Designing a minibinder against dTDP-4-dehydrorhamnose reductase

The target is dTDP-4-dehydrorhamnose reductase from Sulfobacillus.

Target sequence: MKHVIIGASGQVGTYLYQKLDQVREDVIGTYYRHPHSGYVSLDMRDKEAVKSLLSAVKPDVVWIPAAMANVDFCEDNPELSYEQNVRAPEMVAELASKQGARLVFFSTDYVFDGVNGPYQEKDPVHPIQVYGQHKVEMEQYLLTHVPHSLIIRPAWIYSRDDNARNFVYRVLSELKMGRSVKAVTDQWNTPTPSDGLVNMAWKALQDGFEGILHIVGPERLTRYELTQRIAKAFGYSPDLVEPVSTESFQLPAKRPLNGGLITQYPSYRLVAGRDFEPLF

Starting binder sequence: MTFESPSEVYAVAILLFEKYADKFDEENFIRFDELLDEIEVSYDMYSEEMYIESLLNPDPNPEESQEIFAKYKKIQTEKYEKMYKFVEENL

Predicted complex (target, then binder):
Amino acid sequence: MKHVIIGASGQVGTYLYQKLDQVREDVIGTYYRHPHSGYVSLDMRDKEAVKSLLSAVKPDVVWIPAAMANVDFCEDNPELSYEQNVRAPEMVAELASKQGARLVFFSTDYVFDGVNGPYQEKDPVHPIQVYGQHKVEMEQYLLTHVPHSLIIRPAWIYSRDDNARNFVYRVLSELKMGRSVKAVTDQWNTPTPSDGLVNMAWKALQDGFEGILHIVGPERLTRYELTQRIAKAFGYSPDLVEPVSTESFQLPAKRPLNGGLITQYPSYRLVAGRDFEPLF
Amino acid sequence: MTFESPSEVYAVAILLFEKYADKFDEENFIRFDELLDEIEVSYDMYSEEMYIESLLNPDPNPEESQEIFAKYKKIQTEKYEKMYKFVEENL
């Protein structure tokens, strides 16, 4: 099949491009930021540029991993968040659908309020911050107006990349400087390896899966447990991870506390060693 | 230059990028993109430190939160000034 990845230079986009290339699919990556010598420059907000690219390539599948993903920034800048996370992706999806391409969109676990996690695909959404609200709006657009779309909800995505946006890298950077790392014991999620995410996204696409799918790591962990495992796996003492607890929020964006996702579809559950290479 | 917050610096940096990015050759575009990336990374670090701090200190406007805010407002402002200077020197 022919694929277009809108925003192939980001964390998920990088892994996705590599996966599709590895399985010998015909793939075109785009970037607006972070130039890459094999990718096409594209501002996804530019309707005529998107239309031109899709008309020239005639893809079977269009992937949208690109997002404004800092939740506090989205809360402080709701108009920028709406443009990047709603208006532009809706336009891309509309143009892709008019050409008969399947649309694959990456949503978020922040569509849930974190009162009674973990959550299945069938559970009602209740976002508690701007970022989650905008992702829900995009999901509703796809479910209503874009037939055969695949909507993937990951949670706490991590990778092997030496990038400050990667939680694993940030933890290791602090430990390497000889600093302790504080981590909460009462916030739960399902950390999701980037390689497992794209491997299962590819499987779901090949299977013809439509609608909402949770693709998450196999374990529900506290931030504390996750941080301790990272420390141990990289040869640092777990005692450098300081346990803390929390009862409140002071950030621009509210965070779900009792979070994490599970999938109601057993064949799409990630298995260590089979679907991803364990990092910790 | 004076800014109200780290968030404002990042938002203004995005606008500066959008205004001038298409006016650079490939080499200068890559450098300009790197300068904005430094601001984005710094903002993500600010956001994470504020998240952890708010979990530890539930009081409105805790002293540690004010220190993090001031620290990153300074870092962000310095990085923006570097980005702005790059525009002046190369356009």

All structures and effects on binding below are a computer model's predictions, not measurements.

1. The starting binder is the first baseline. Its Leu36 rests against the target's Arg33, while its Ser65 has no lasting contact. Does putting valine in place of Leu36 and lysine in place of Ser65 affect binding? Prediction: It seems to, and binding improves. Val36 still meets Arg33, and Lys65 just reaches the target's Gln250. Neither substitution can be credited alone, and both enter the baseline.

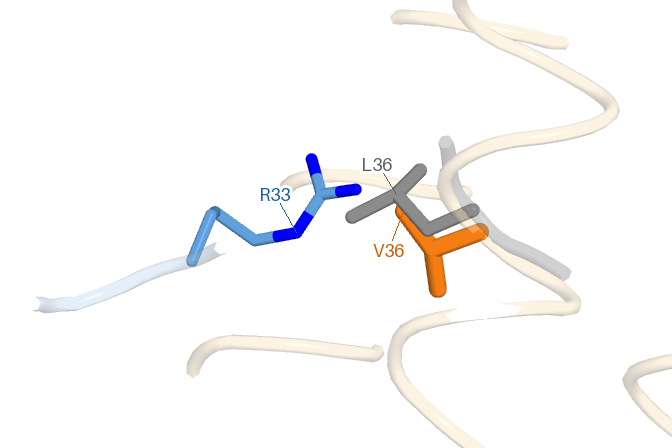
Valine in place of Leu36 beside the target's Arg33, with the old side chain gray, the new one orange and target residues blue. Each close-up shows one of several predicted models, with close polar atoms joined by dashes; the text counts only contacts that most of the models share.

2. The binder's Phe29 lies against the target's Tyr31 and Pro35. Is leucine in place of Phe29 positive, negative or null for affinity? Prediction: Negative, most likely. Leu29 makes no consistent contact, and the binder's Asp33 loses its backbone-mediated hydrogen bonds to the target's Arg33 and His34. The broad aromatic ring probably steadies the binder on this loop. Phe29 stays.

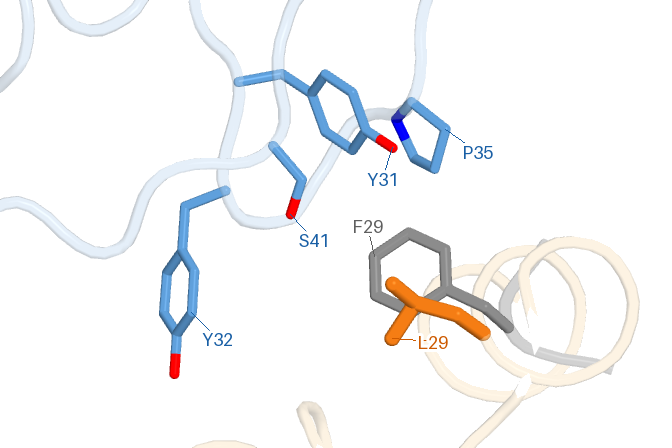
Leucine in place of Phe29, with the target's Tyr31, Tyr32, Pro35 and Ser41.

3. The binder's Asp44 hydrogen-bonds to the target's Asn70 and forms a salt bridge with its Arg165. What is the net effect of glutamate in place of Asp44? Prediction: A net gain in binding. Glu44 gives up the salt bridge but keeps the hydrogen bond and now also presses against Asn70, so the extra methylene may offer a better fit. This candidate becomes the baseline.

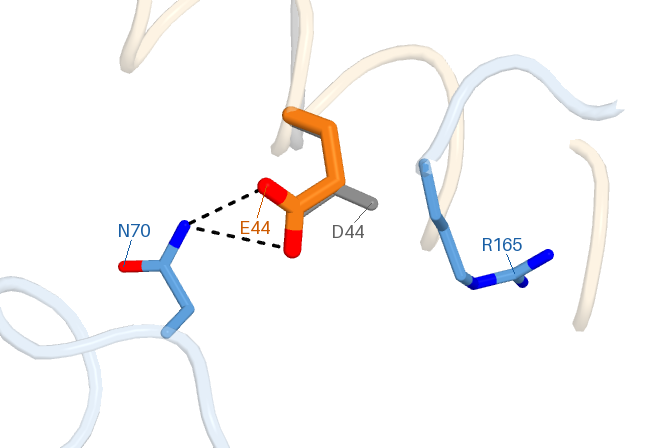
Glutamate in place of Asp44, with the target's Asn70 and Arg165.

4. Pro58, in a binder loop, touches the target's Glu247 and hydrogen-bonds through its backbone to Gln250. With glycine in place of Pro58, would the complex be more or less stable? Prediction: Much less stable. Gly58 only grazes Glu247, and the bond to Gln250 disappears, as does the backbone bond from the binder's Asp33 to the target's Arg33. Proline's rigid ring probably holds the loop in a shape that flexible glycine cannot maintain. Pro58 stays.

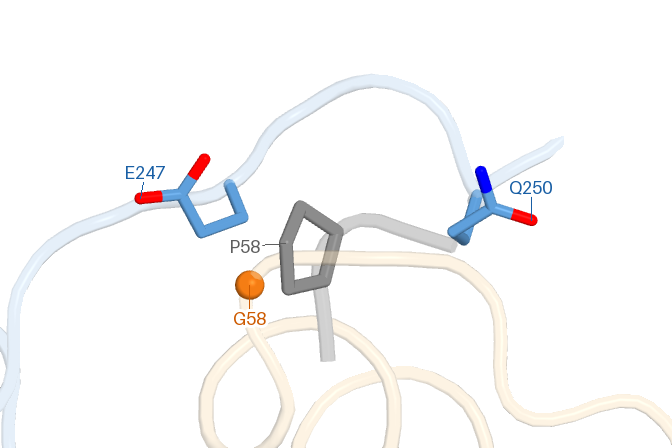
Glycine in place of Pro58, with the target's Glu247 and Gln250.

5. Tyr10, in the binder's first helix, leans on the target's Phe73. Which binds more tightly, the baseline or a candidate with tryptophan in place of Tyr10? Prediction: The baseline does, so it is kept. Trp10 touches the target's Met68 and Asn70 as well as Phe73, but the binder's Ser47 loses its hydrogen bond to Asn70. The larger ring may crowd a useful polar contact.

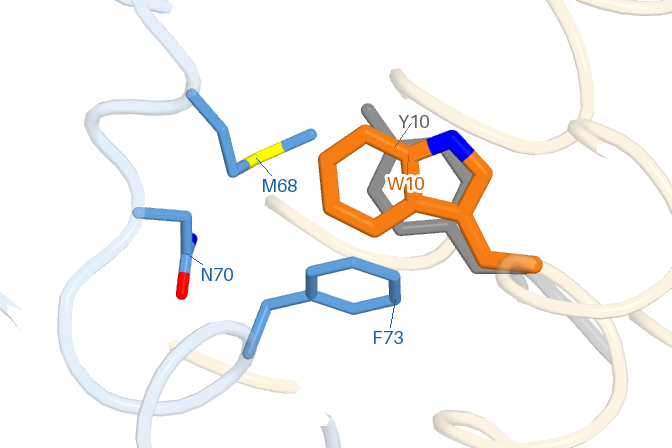
Tryptophan in place of Tyr10, with the target's Met68, Asn70 and Phe73.

6. The binder's Glu18 lies along the target's Arg45 and forms a salt bridge with it. Does glutamine in place of Glu18 damage the interface? Prediction: No, it likely benefits binding greatly. Gln18 loses the salt bridge but touches both Arg45 and the target's Tyr32. Farther off, the binder's Ser54 and Leu55 gain hydrogen bonds to the target loop from Glu247 to Gln250, although Leu55 leaves Val184. A neutral amide may be easier to bury here than a charge, letting the binder settle differently. This candidate becomes the baseline.

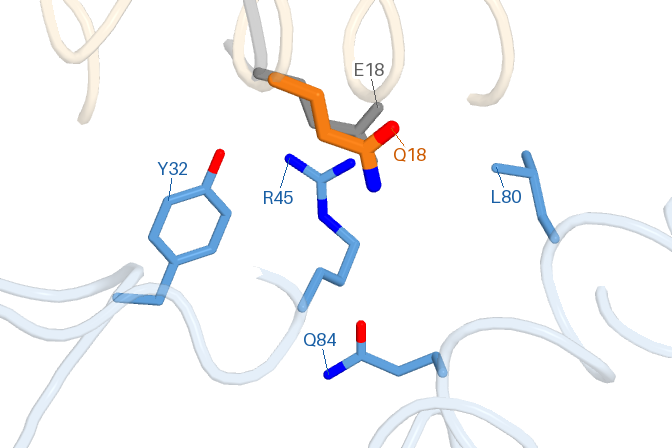
Glutamine in place of Glu18, with the target's Tyr32, Arg45, Leu80 and Gln84.

7. The binder's Leu56 sits against the target's Lys182 and Val244. Does phenylalanine in place of Leu56 affect binding? Prediction: It doesn't appear to. Phe56 keeps the same partners, suggesting that either hydrophobic side chain serves, though the binder's Asp33, Glu44 and Ser54 shed some contacts. The baseline is unchanged.

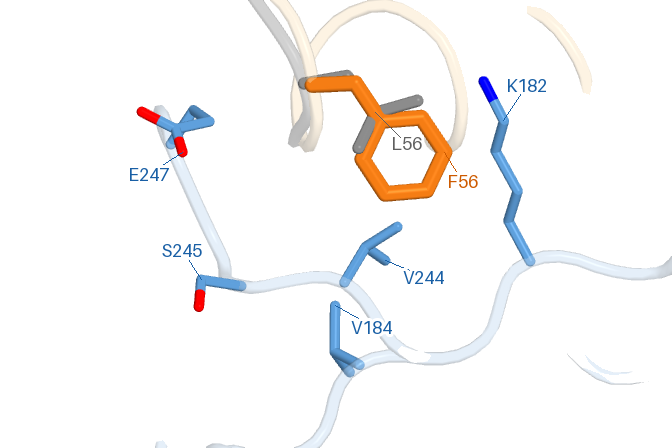
Phenylalanine in place of Leu56, with the target's Lys182, Val184, Val244, Ser245 and Glu247.

8. The binder's Ile30 touches the target's Pro35. Is leucine in place of Ile30 positive, negative or null for affinity? Prediction: Null, most likely. Leu30 meets Pro35 too, so the branching of this nonpolar side chain seems to matter little. Ile30 stays.

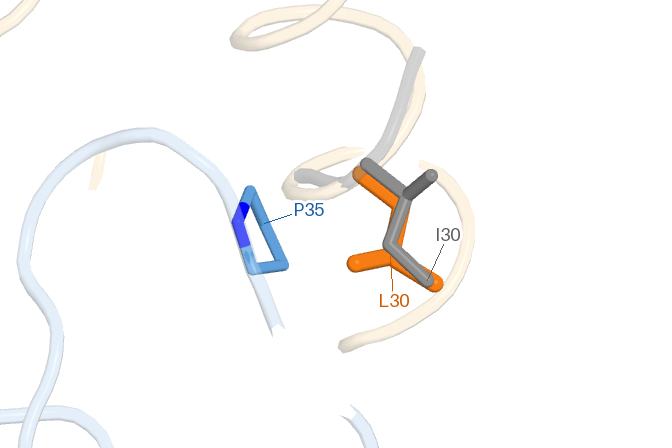
Leucine in place of Ile30, with the target's Pro35.

9. The binder's Leu15 rests on the target's Leu80, and its Glu40 forms salt bridges with the target's Arg33 and Arg165. What is the net effect of glycine in place of Leu15 together with aspartate in place of Glu40? Prediction: A large net loss in binding. The binder cannot be placed reliably on the target, so its new contacts are unknown. Glycine removes a hydrophobic side chain and may loosen the helix, while aspartate may fall short of the arginines. Either or both could be responsible, and neither is kept.

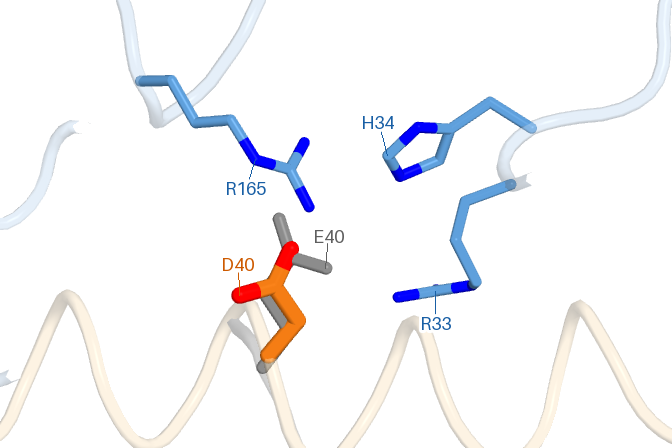
Aspartate in place of Glu40, overlaid on the baseline's pose, with the target's Arg33, His34 and Arg165.

10. The binder's Glu44 both touches and hydrogen-bonds to the target's Asn70. With asparagine in place of Glu44, would the complex be more or less stable? Prediction: Less stable. Asn44 retains only the hydrogen bond. The binder's Asp37 also loses its salt bridge to the target's Arg165, and its Ser54 loses its hydrogen bonds. Since both aspartate and asparagine trail glutamate, length probably matters here. Glu44 stays.

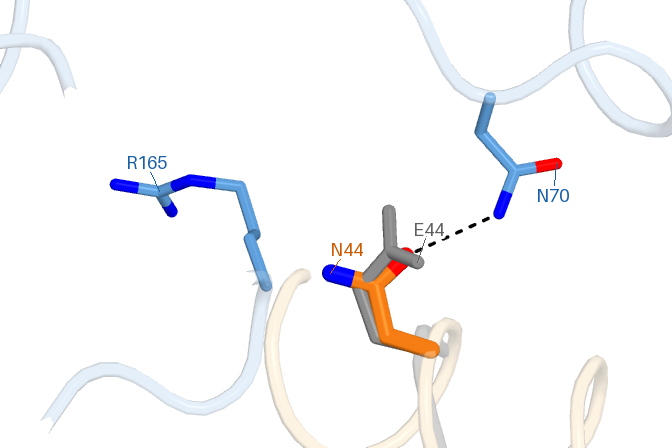
Asparagine in place of Glu44, with the target's Asn70 and Arg165.

11. The binder's Ser54 hydrogen-bonds to the target's Ser248 and the backbone of Gln250, and touches Leu251. Which binds more tightly, the baseline or a candidate with threonine in place of Ser54? Prediction: The baseline does, so it is kept. Thr54 trades those contacts for one with the target's Phe249, and the binder's Leu55 loses its backbone bond to Glu247. The added methyl group probably prevents a close approach to this loop.

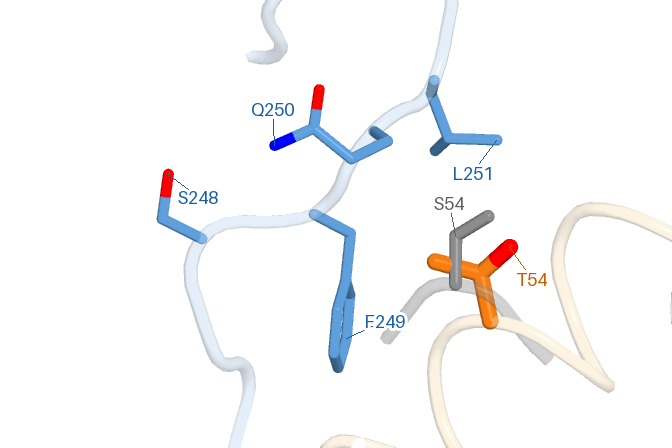
Threonine in place of Ser54, with the target's Ser248, Phe249, Gln250 and Leu251.

12. The binder's Ile52 only brushes the target's Lys182. Does alanine in place of Ile52 damage the interface? Prediction: No, binding likely holds at about the same level. Ala52 has no lasting contact, and nearby backbone bonds to the target's Ser248 lapse while the binder's Leu55 regains Val184. Position 52 seems peripheral, and the baseline is unchanged.

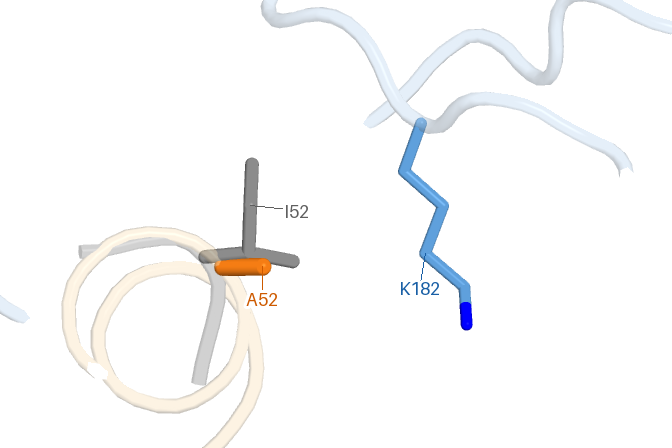
Alanine in place of Ile52, with the target's Lys182.

13. The binder's Ile30 touches the target's Pro35, and its Lys65 now hydrogen-bonds to the backbone of the target's Gln250. Does lysine in place of Ile30, combined with leucine in place of Lys65, affect binding? Prediction: It seems to, and binding weakens. Lys30 still meets Pro35, while Leu65 touches Gln250 without bonding to it, and the binder's Ser54 loses its own bond there. Those lost bonds are a plausible cause, but the substitutions cannot be judged separately. Neither is kept.

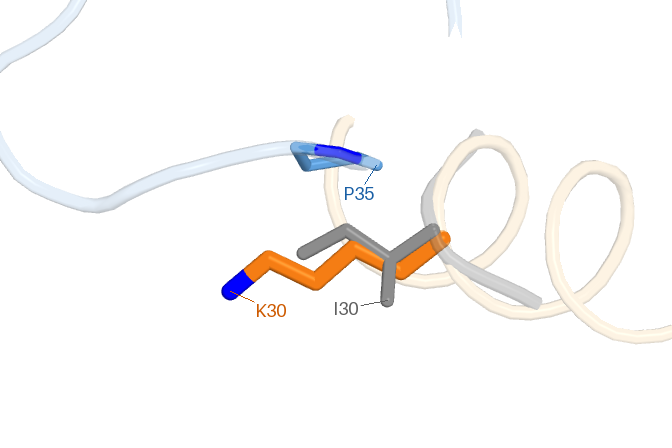
Lysine in place of Ile30, with the target's Pro35.

14. The binder's Asp33 nestles against the target's Arg33 and Pro35, with a salt bridge to Arg33 and backbone-mediated hydrogen bonds to Arg33 and His34. Is glutamate in place of Asp33 positive, negative or null for affinity? Prediction: Strongly negative, most likely. Glu33 still touches Arg33 and Pro35 but loses the salt bridge and hydrogen bonds. The binder's Phe29 and Ile30 leave Pro35, and its Asp37 no longer pairs with Arg33, although its Tyr10 gains a bond there. The charge is unchanged, so the extra length probably pushes this loop away. Asp33 stays.

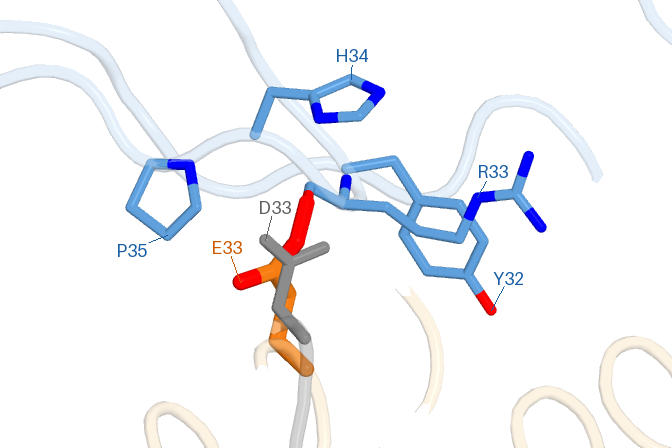
Glutamate in place of the binder's Asp33, with the target's Tyr32, Arg33, His34 and Pro35.

15. The binder's Tyr51 hydrogen-bonds to the target's Gln187 and lies against Leu251 and Arg255. What is the net effect of histidine in place of Tyr51? Prediction: A large net loss in binding. His51 keeps only Leu251, and the binder's Ser54 and Leu55 lose hydrogen bonds to the neighbouring target loop. Histidine is probably too short to replace tyrosine's ring and hydroxyl. Tyr51 stays.

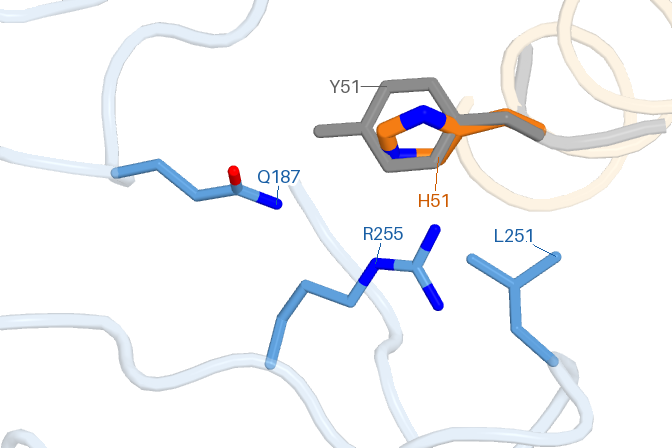
Histidine in place of Tyr51, with the target's Gln187, Leu251 and Arg255.

16. The binder's Val41 makes only glancing contact with the target's Arg165. With glutamine in place of Val41, would the complex be more or less stable? Prediction: About equally stable. Gln41 hydrogen-bonds to the backbone of the target's Ala164, and the binder's Glu44 now touches Arg165. A bond at the edge of the interface may do little more than replace one to water. The baseline is unchanged.

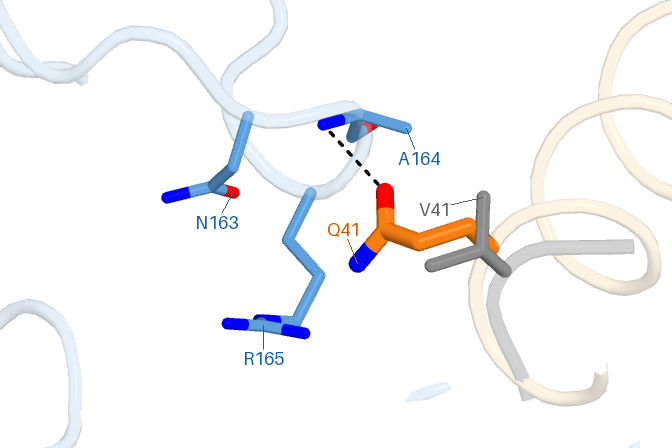
Glutamine in place of Val41, with the target's Asn163, Ala164 and Arg165.

17. The binder's Gln18 lies against the target's Tyr32 and Arg45. Which binds more tightly, the baseline or a candidate with leucine in place of Gln18? Prediction: The baseline does, so it is kept. Leu18 touches the same residues, so the contacts do not explain the loss. With glutamate also trailing glutamine, this site may prefer a polar but uncharged side chain.

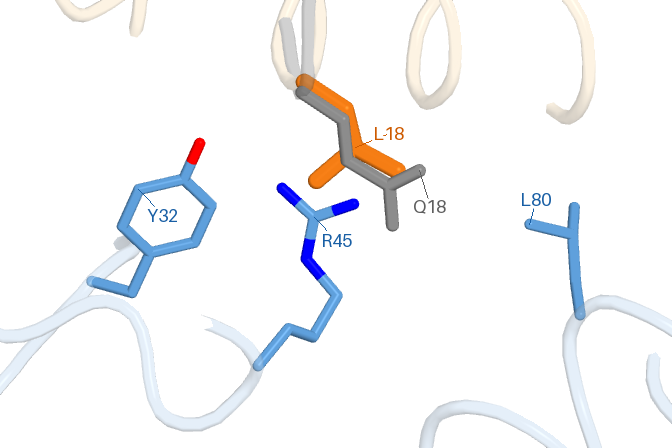
Leucine in place of Gln18, with the target's Tyr32, Arg45 and Leu80.

The best design overall is candidate 6, which carries Gln18, Val36, Glu44 and Lys65. It has a confidently modelled interface and is predicted to bind far better than the starting binder.

Final binder sequence: MTFESPSEVYAVAILLFQKYADKFDEENFIRFDELVDEIEVSYEMYSEEMYIESLLNPDPNPEEKQEIFAKYKKIQTEKYEKMYKFVEENL

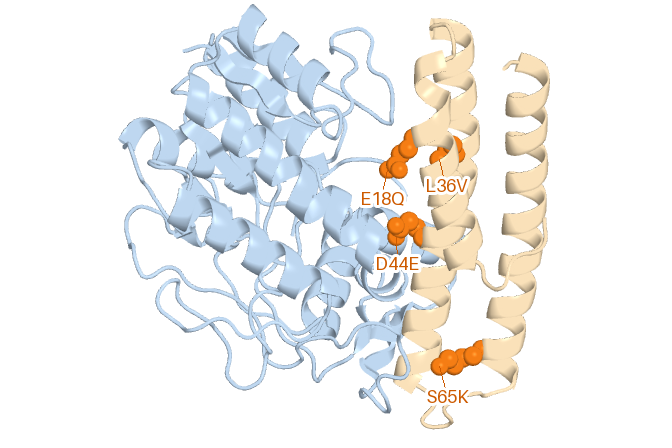
The whole final complex, with the target pale blue, the binder pale orange and side chains that differ from the start as orange spheres.

At the target loop from Tyr31 to Pro35, the predictions favor a binder with an aromatic ring at position 29 and a short acid, aspartate, at 33. Near the target's Tyr32 and Arg45 they favor neutral, polar glutamine at 18. At its Asn70 and Phe73 they favor glutamate at 44 and tyrosine over tryptophan at 10. Around its Gln187 and the stretch from Glu247 to Arg255, they favor tyrosine at 51, small serine at 54 and rigid proline at 58.

The binder's Leu15, Val36, Glu40 and Lys65 are worth retaining, though each was tested only in a pair. Its positions 30 and 56 accept another hydrophobic side chain, while 41 and 52 appear tolerant. The predictions argue against extra bulk at 10, 33 and 54, against smaller side chains at 29, 44, 51 and 58, and against assuming that a salt bridge or an added contact always helps.